Scientist: A glutamate offers its negative charge from a cysteine-bearing loop of our target, a DUF951 domain-containing protein from Bacillota. The binder is a nanobody, numbered sequentially rather than by an antibody scheme.

The target is: MKKYKVDDIVSLKKGHPCGENLWQIQRMGADIKLKCLGCDKNIWMKRLDFDKKIRKIKDKDGKMVAIVNYNPEEE

The starting nanobody is: EVQLVESGGGLVQPGGSLRLSCAASGFTISTYIIAWFRQAPGKEREGVSGILVVVGRTYYADSVKGRFTISSDNAKNTVYLQMNSLRPEDTAVYYCARIIIKDGRPLSVGGAIYWGKGTLVTVSS

The predicted pose of the binder on its target:
């Protein structure tokens, strides 16, 4: 079961060179389109690479929680 | 059309307080960084404070830390700057802007994409 969806806010293992590490998922498919919330640049990443690099996700309360502890069914 | 409209400027005595508002239209502020800059007569425009609204992450210039507080109200699409313990050196025209982080600096003038028209704050006895 997927833990994330379009519009979710996530953080990755490494931040963007602009200094920010918050991303909004723009599109999902074989590739994931992500927008950096620091500089508005978009990047594409293979889904498998994204799954290895995702670390935190914003929950319903607005908190960034570890992806391993996140349960989207409680949203 | 993207617009940013500042309000709340005025004359205040040293040690006083003011609250500035920046009302945004033409876009939703939630996933953007909205920031305040100021420009005193004869000085370069400088960053004051910013907020990445969706997560409430805030940025402050060292000169205002502990005295100024930035906040947002998503329902009103508005960002606020609460200015306390005002000093004569805080006298400036204050501008609201939508910014990006440029060269790792979240409050650089070069990162501003859209500007408001400004509101004058005068701190004088």
């Amino acid at each position: 079961m997927k833990k994330y969806k379009v519009d979710d806010i996530v953080s990755l293992k490494k931040g963007h060179p602009c200094g920010e590490n918050l991303w909004q998922i723009q599109r999902m498919g074989a590739d994931i389109k992500l927008k950096c919330l620091g500089c508005d640049k978009n990047i594409w990443m293979k889904r498998l690479d994204f799954d290895k690099k995702i670390r935190k996700i914003k929950d319903k309360d607005g908190k960034m929680v570890a992806i391993v502890n996140y349960n989207p069914e409680e949203e | 059309e993207v617009q940013l409209v500042e309000s709340g400027g005025g004359l205040v005595q040293p040690g006083g307080s003011l609250r500035l508002s920046c009302a945004a239209s033409g876009f939703t502020i939630s996933t953007y960084i909205i920031a305040w800059f100021r420009q005193a007569p004869g000085k370069e425009r400088e960053g004051v404070s910013g907020i990445l609204v969706v997560v409430g992450r805030t940025y402050y210039a060292d000169s205002v830390k502990g005295r100024f507080t930035i906040s947002s109200d998503n329902a009103k699409n508005t960002v606020y700057l609460q200015m306390n313990s005002l000093r004569p050196e805080d006298t400036a025209v204050y501008y609201c802007a939508r910014i990006i982080i440029k060269d790792g600096r979240p409050l650089s003038v070069g990162g501003a994409i859209y500007w408001g028209k400004g509101t004058l704050v005068t701190v004088s006895s």

How do they meet?

Colleague: That glutamate, target Glu20, pairs with Arg57 and Tyr59 in the nanobody's CDR2 loop, while CDR1 and CDR3 settle around target Gly38. Every structure and outcome here is a prediction, with no measured affinity behind it. Each candidate makes swaps in the incumbent, the best nanobody so far.

Scientist: Take isoleucine 33 to glycine with arginine 57 to tyrosine. Ile33 rests on target Gly38, and Arg57 forms a salt bridge with target Glu20. Is predicted binding tighter, looser or the same?

Colleague: Far looser, with no reliable placement on the target. Glycine has no side chain to pack and tyrosine has no positive charge, so either loss could matter.

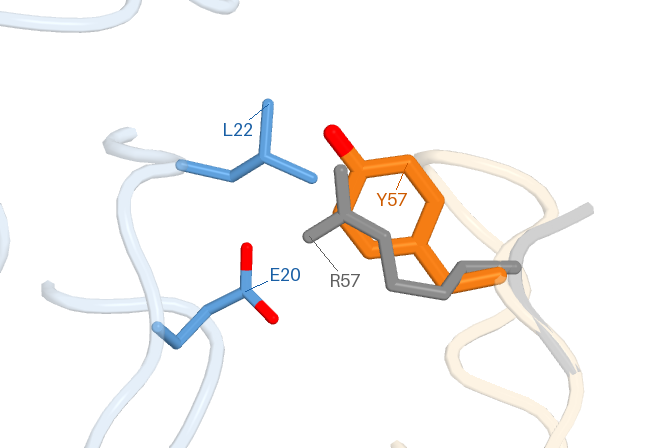
Arginine 57 to tyrosine is overlaid on the earlier pose, with the old side chain gray, the new one orange, and target Glu20 and Leu22 blue. Dashes in these pictures mark polar contacts in a single prediction; the text goes by what most predictions agree on, which may be fewer bonds.

Scientist: Tyr59 hydrogen-bonds to target Glu20. In CDR3, Ile101 touches target Cys18 and Gly38, bonding to the latter backbone to backbone. Is tyrosine 59 to lysine with isoleucine 101 to serine likely to reinforce the interaction?

Colleague: No, the pair is predicted to undermine it, and the pose becomes uncertain. Serine probably gives up nonpolar packing, and lysine may not reproduce the tyrosine's geometry.

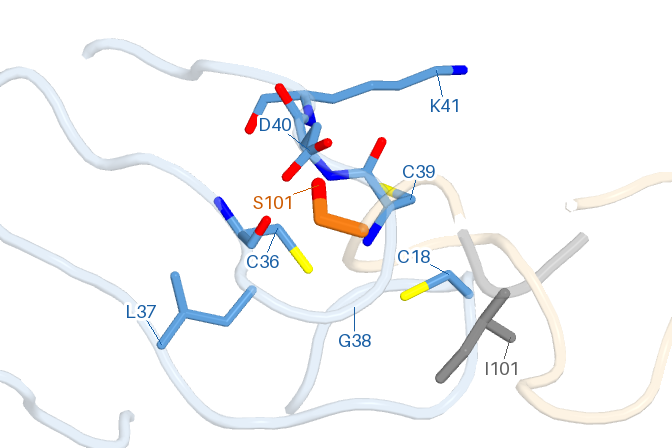
Isoleucine 101 to serine is overlaid on the earlier pose near target Cys18 and Gly38.

Scientist: Ile100 lies against target Cys39 and Asp40, while Ile113, also in CDR3, has no lasting contact. Does the nanobody bind better with isoleucine 100 to valine and isoleucine 113 to threonine?

Colleague: No, predicted binding is about the same, so the incumbent stays. Val100 keeps Cys39 but loses Asp40, suggesting that isoleucine's extra carbon adds little.

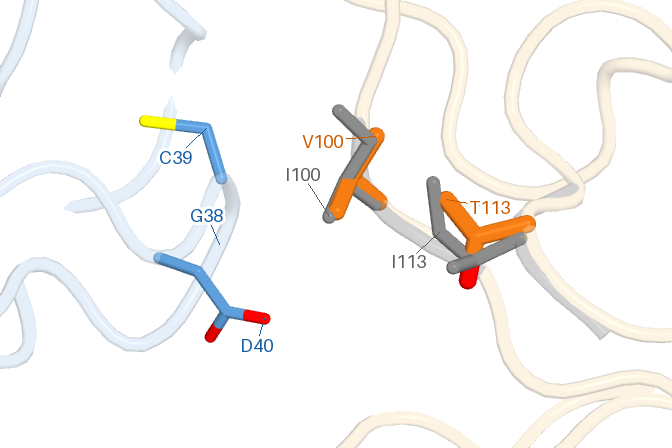
Isoleucine 100 to valine and isoleucine 113 to threonine appear with target Gly38, Cys39 and Asp40.

Scientist: In CDR2, Val55 touches target Leu22, near Arg57's bridge to Glu20. How does predicted affinity change with valine 55 to isoleucine and arginine 57 to serine?

Colleague: It falls steeply, and no dependable complex emerges. Short, neutral serine cannot replace the salt bridge, though crowding by isoleucine might also contribute.

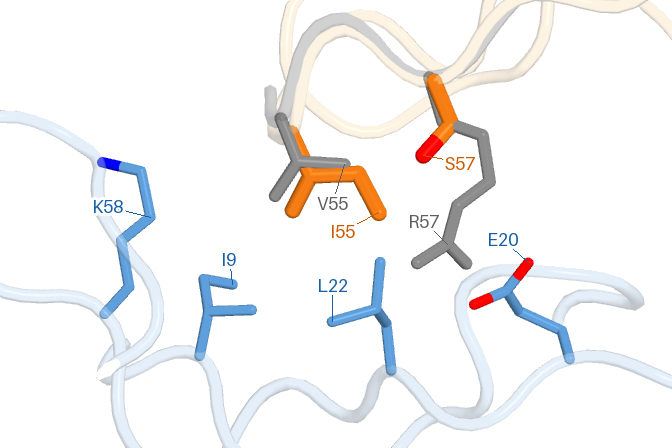
Valine 55 to isoleucine and arginine 57 to serine are overlaid on the earlier pose near target Glu20 and Leu22.

Scientist: Val54 leans on target Lys58, and Ile101 on target Cys18 and Gly38. After valine 54 to glutamate and isoleucine 101 to tryptophan, does binding go down?

Colleague: Yes, predicted binding drops sharply, leaving the contacts unresolved. Tryptophan may be too bulky between the target's loops, and glutamate may be costly to bury even near a lysine.

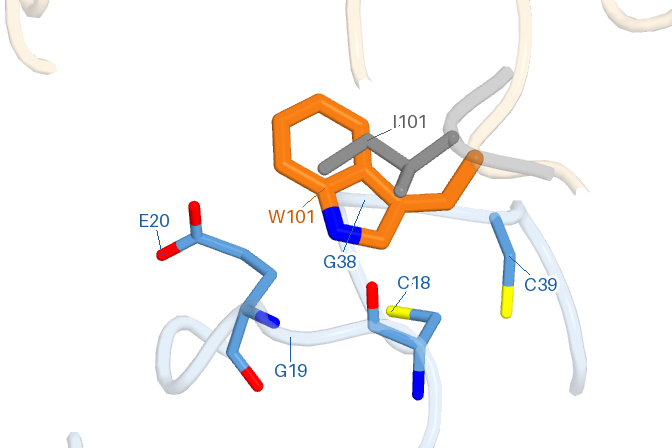
Isoleucine 101 to tryptophan is overlaid on the earlier pose beside target Cys18, Glu20 and Gly38.

Scientist: Ile29 in CDR1 has no stable target partner, while Ile100 meets target Cys39 and Asp40. Would isoleucine 29 to phenylalanine with isoleucine 100 to valine strengthen or weaken binding?

Colleague: This candidate is predicted to weaken it greatly and has no trustworthy pose. Since Val100 is tolerated alongside Thr113, suspicion falls on the phenylalanine, whose ring might distort CDR1.

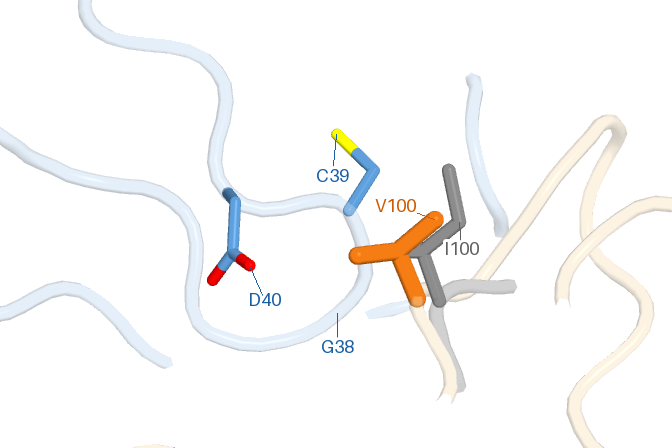
Isoleucine 100 to valine is overlaid on the earlier pose by target Cys39 and Asp40.

Scientist: Ile100 and Ile101 together cover the target from Gly38 to Asp40. What is the verdict on isoleucine 100 to proline plus isoleucine 101 to proline?

Colleague: Much looser in the prediction, with no settled arrangement. Proline restricts the backbone and lacks an amide hydrogen, so it probably disrupts the backbone pairing with Gly38.

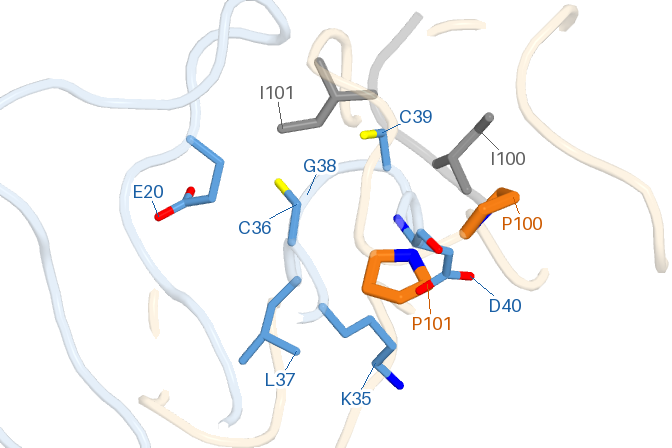
Isoleucines 100 and 101 to proline are overlaid on the earlier pose along target Gly38, Cys39 and Asp40.

Scientist: Ile33 in CDR1 touches just target Gly38. Is isoleucine 33 to arginine likely to reinforce the interaction?

Colleague: Yes, the modelled interaction is reinforced, and this becomes the incumbent. Arg33 still touches Gly38, but adds a salt bridge to target Glu20 and a hydrogen bond to the backbone of target Leu37. Binder Thr31 also gains packing against target Gln24 and hydrogen bonds to target Lys35. Arginine's long stem apparently preserves the packing while its charged tip reaches polar partners.

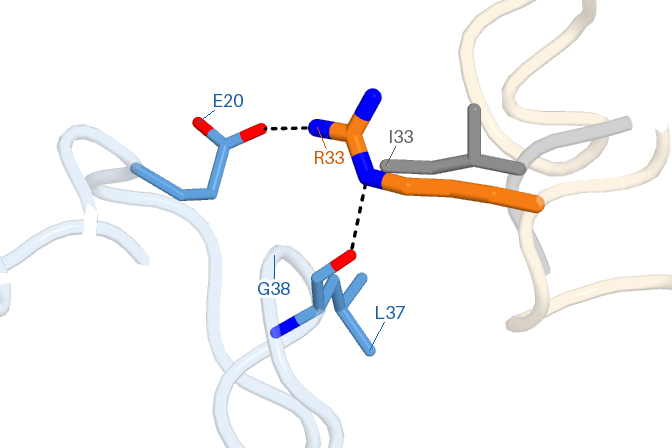
Isoleucine 33 to arginine appears with target Glu20, Leu37 and Gly38.

Scientist: Now Arg33 and Arg57 both pair with target Glu20. Is binding better with arginine 33 to leucine and arginine 57 to lysine?

Colleague: No, it is predicted to be far worse, without a credible pose. Leucine cannot make Arg33's polar bonds, and lysine keeps the charge but lacks arginine's broad hydrogen-bonding tip. Either could be responsible.

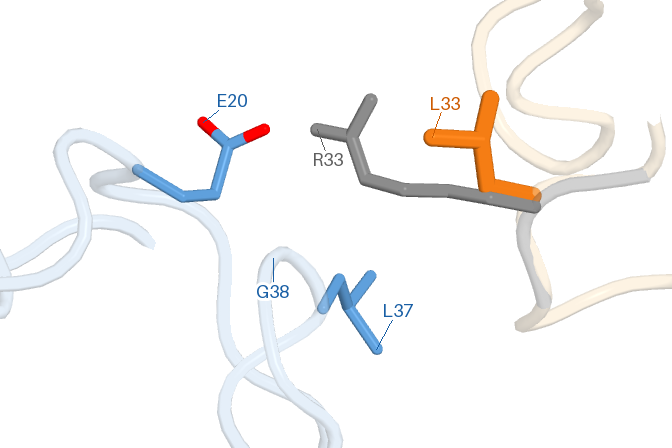
Arginine 33 to leucine is overlaid on the earlier pose near target Glu20, Leu37 and Gly38.

Scientist: The incumbent's Tyr32 rests against target Asp40, and Ile100 against Cys39 and Asp40. Describe predicted affinity after tyrosine 32 to serine and isoleucine 100 to proline.

Colleague: It falls a long way, and the new contacts are uncertain. Losing the ring may uncover Asp40, while proline may bend CDR3 away from that same stretch.

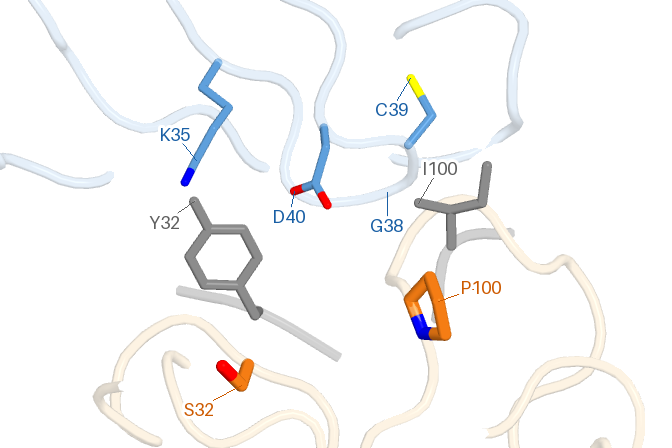
Tyrosine 32 to serine and isoleucine 100 to proline appear with target Lys35, Cys39 and Asp40.

Scientist: Val54 now sits against target Ile9. With valine 54 to glutamate alone, does binding go down?

Colleague: Yes, computed binding goes far down, and the nanobody finds no convincing position. This time the glutamate is isolated as the cause. A charge beside nonpolar Ile9 probably costs more than target Lys58 can repay.

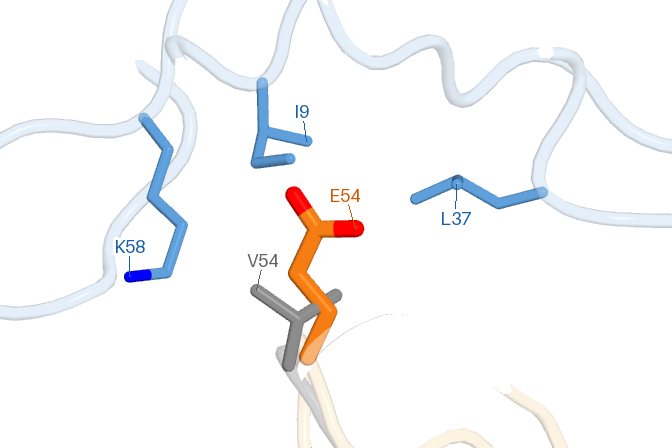
Valine 54 to glutamate is overlaid on the earlier pose among target Ile9, Leu37 and Lys58.

Scientist: Thr31 touches target Gln24 and hydrogen-bonds to target Lys35, while Arg57 holds Glu20. Does threonine 31 to arginine with arginine 57 to serine strengthen or weaken binding?

Colleague: It is predicted to weaken it severely, with no clear pose. Arg57's bridge is again removed, and Lys35 may repel the new arginine, but the effects cannot be separated.

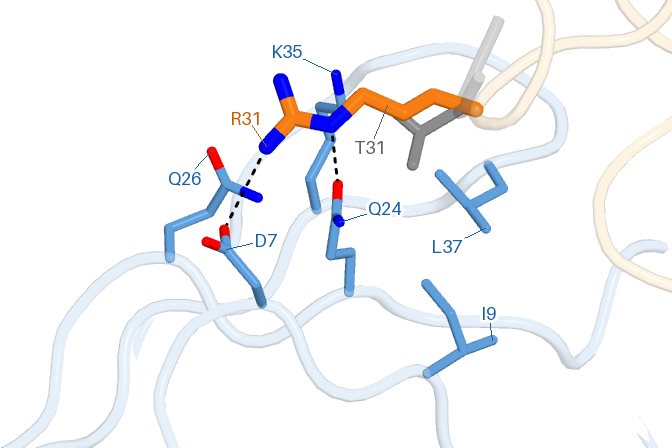
Threonine 31 to arginine appears with target Gln24 and Lys35.

Scientist: Ile101 packs against target Gly38 and bonds to its backbone. Is isoleucine 101 to valine tighter, looser or the same?

Colleague: Far looser, as modelled. Val101 keeps both interactions, although binder Thr31 loses its backbone hydrogen bond to target Lys35. The contacts do not really explain so large a drop.

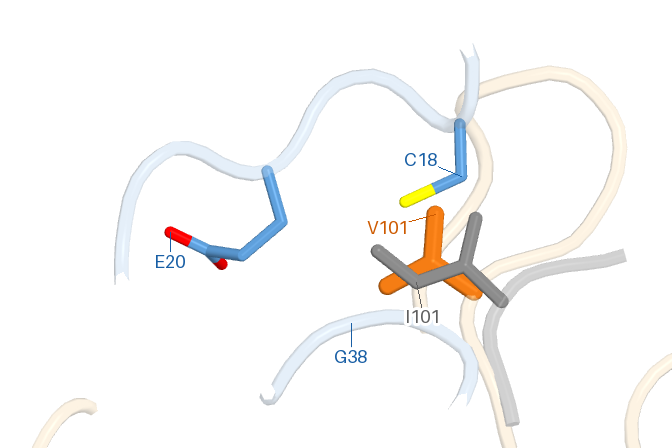
Isoleucine 101 to valine appears with target Cys18, Glu20 and Gly38.

Scientist: Return to Val54, against target Ile9. Is valine 54 to threonine likely to reinforce the interaction?

Colleague: No, it is expected to undermine it. Thr54 exchanges the Ile9 packing for hydrogen bonds with target Lys58. Since threonine is about valine's size, nonpolar contact seems worth more here than bonds that compete with water.

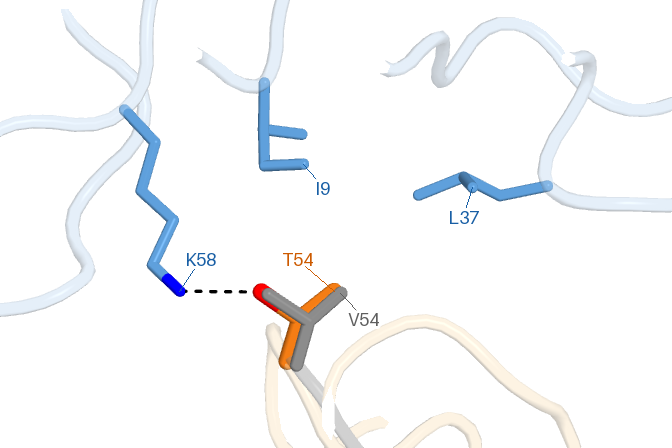
Valine 54 to threonine appears with target Ile9, Leu37 and Lys58.

Scientist: In CDR3, Ile100 contacts target Cys39 and Asp40, and Gly104 grazes target Cys18. Does the nanobody bind better with isoleucine 100 to valine and glycine 104 to lysine?

Colleague: Yes, predicted binding is better, and both swaps enter the incumbent. Val100 keeps both partners, while Lys104 only brushes target Pro17 and Cys18, so the contacts explain little. Replacing glycine might steady the loop, but neither swap is seen alone.

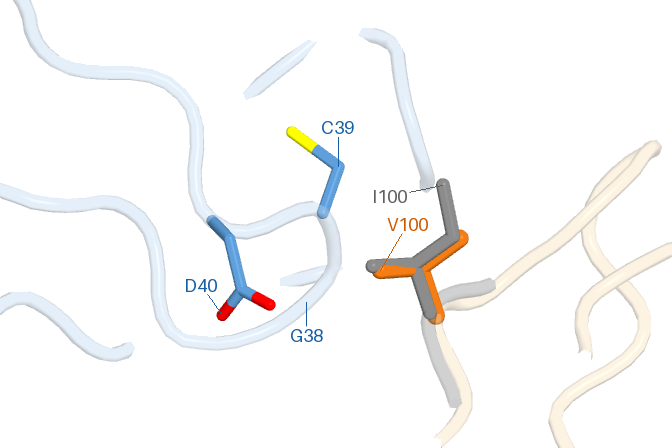
Isoleucine 100 to valine appears with target Gly38, Cys39 and Asp40.

Scientist: Thr31 meets target Gln24 and Lys35, and Arg98 in CDR3 skims target Asp40. What happens to predicted affinity with threonine 31 to alanine and arginine 98 to histidine?

Colleague: It falls. His98 hydrogen-bonds to Asp40, and Ala31 has a backbone bond to Lys35, but threonine's side-chain bond and Gln24 packing are gone. Those losses, or the loss of arginine's charge, may outweigh the gains.

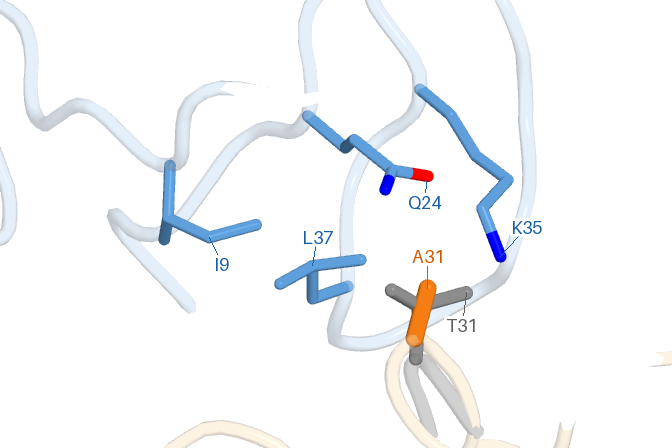
Threonine 31 to alanine appears with target Gln24 and Lys35.

Scientist: Ile99 in CDR3 makes no persistent contact, while Ile101 packs and bonds with target Gly38. Would isoleucine 99 to threonine with isoleucine 101 to leucine strengthen or weaken binding?

Colleague: The pair is predicted to strengthen it and is carried forward. Leu101 retains the Gly38 interactions and also reaches target Cys18, Gly19 and Glu20. Thr99 lightly touches target Asp40, and binder Lys104 settles against Gly19. Leucine branches farther from the backbone, which may suit the gap between the loops, though Thr99 could share the credit.

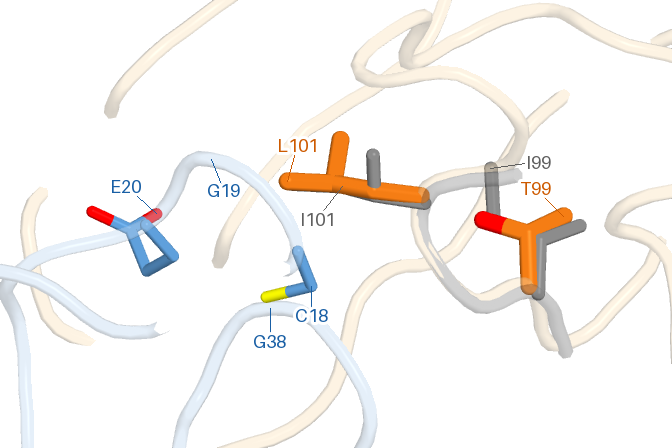
Isoleucine 101 to leucine and isoleucine 99 to threonine appear with target Cys18, Gly19, Glu20 and Gly38.

Scientist: Which design is best overall?

Colleague: That last candidate, with Arg33, Thr99, Val100, Leu101 and Lys104. It is predicted to bind far better than the start, and its interface is modelled with confidence.

Its sequence is: EVQLVESGGGLVQPGGSLRLSCAASGFTISTYRIAWFRQAPGKEREGVSGILVVVGRTYYADSVKGRFTISSDNAKNTVYLQMNSLRPEDTAVYYCARTVLKDKRPLSVGGAIYWGKGTLVTVSS

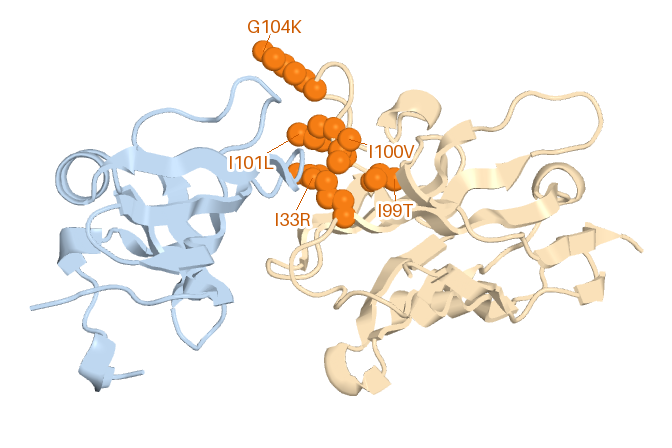
The whole final complex shows the target in pale blue and the binder in pale orange, with side chains changed from the start as orange spheres.

Scientist: So what does this target want from a binder?

Colleague: The predictions favor arginines at binder positions 33 and 57, both paired with target Glu20. They favor leucine at 101, seen together with Thr99, packing between the target's loops while its backbone bonds to Gly38. Nonpolar Leu52, Val54 and Val55 cover target Leu37, Ile9 and Leu22, and binder Thr31 and Tyr32 offer hydrogen bonds to target Lys35. Binder position 100 accepts valine or isoleucine against target Cys39.

They disfavor glutamate or threonine at binder position 54, and even the small trim to valine at 101. Less directly, because those swaps come in pairs, they also argue against replacing Arg57, putting serine or tryptophan at 101, or placing proline at 100 or 101.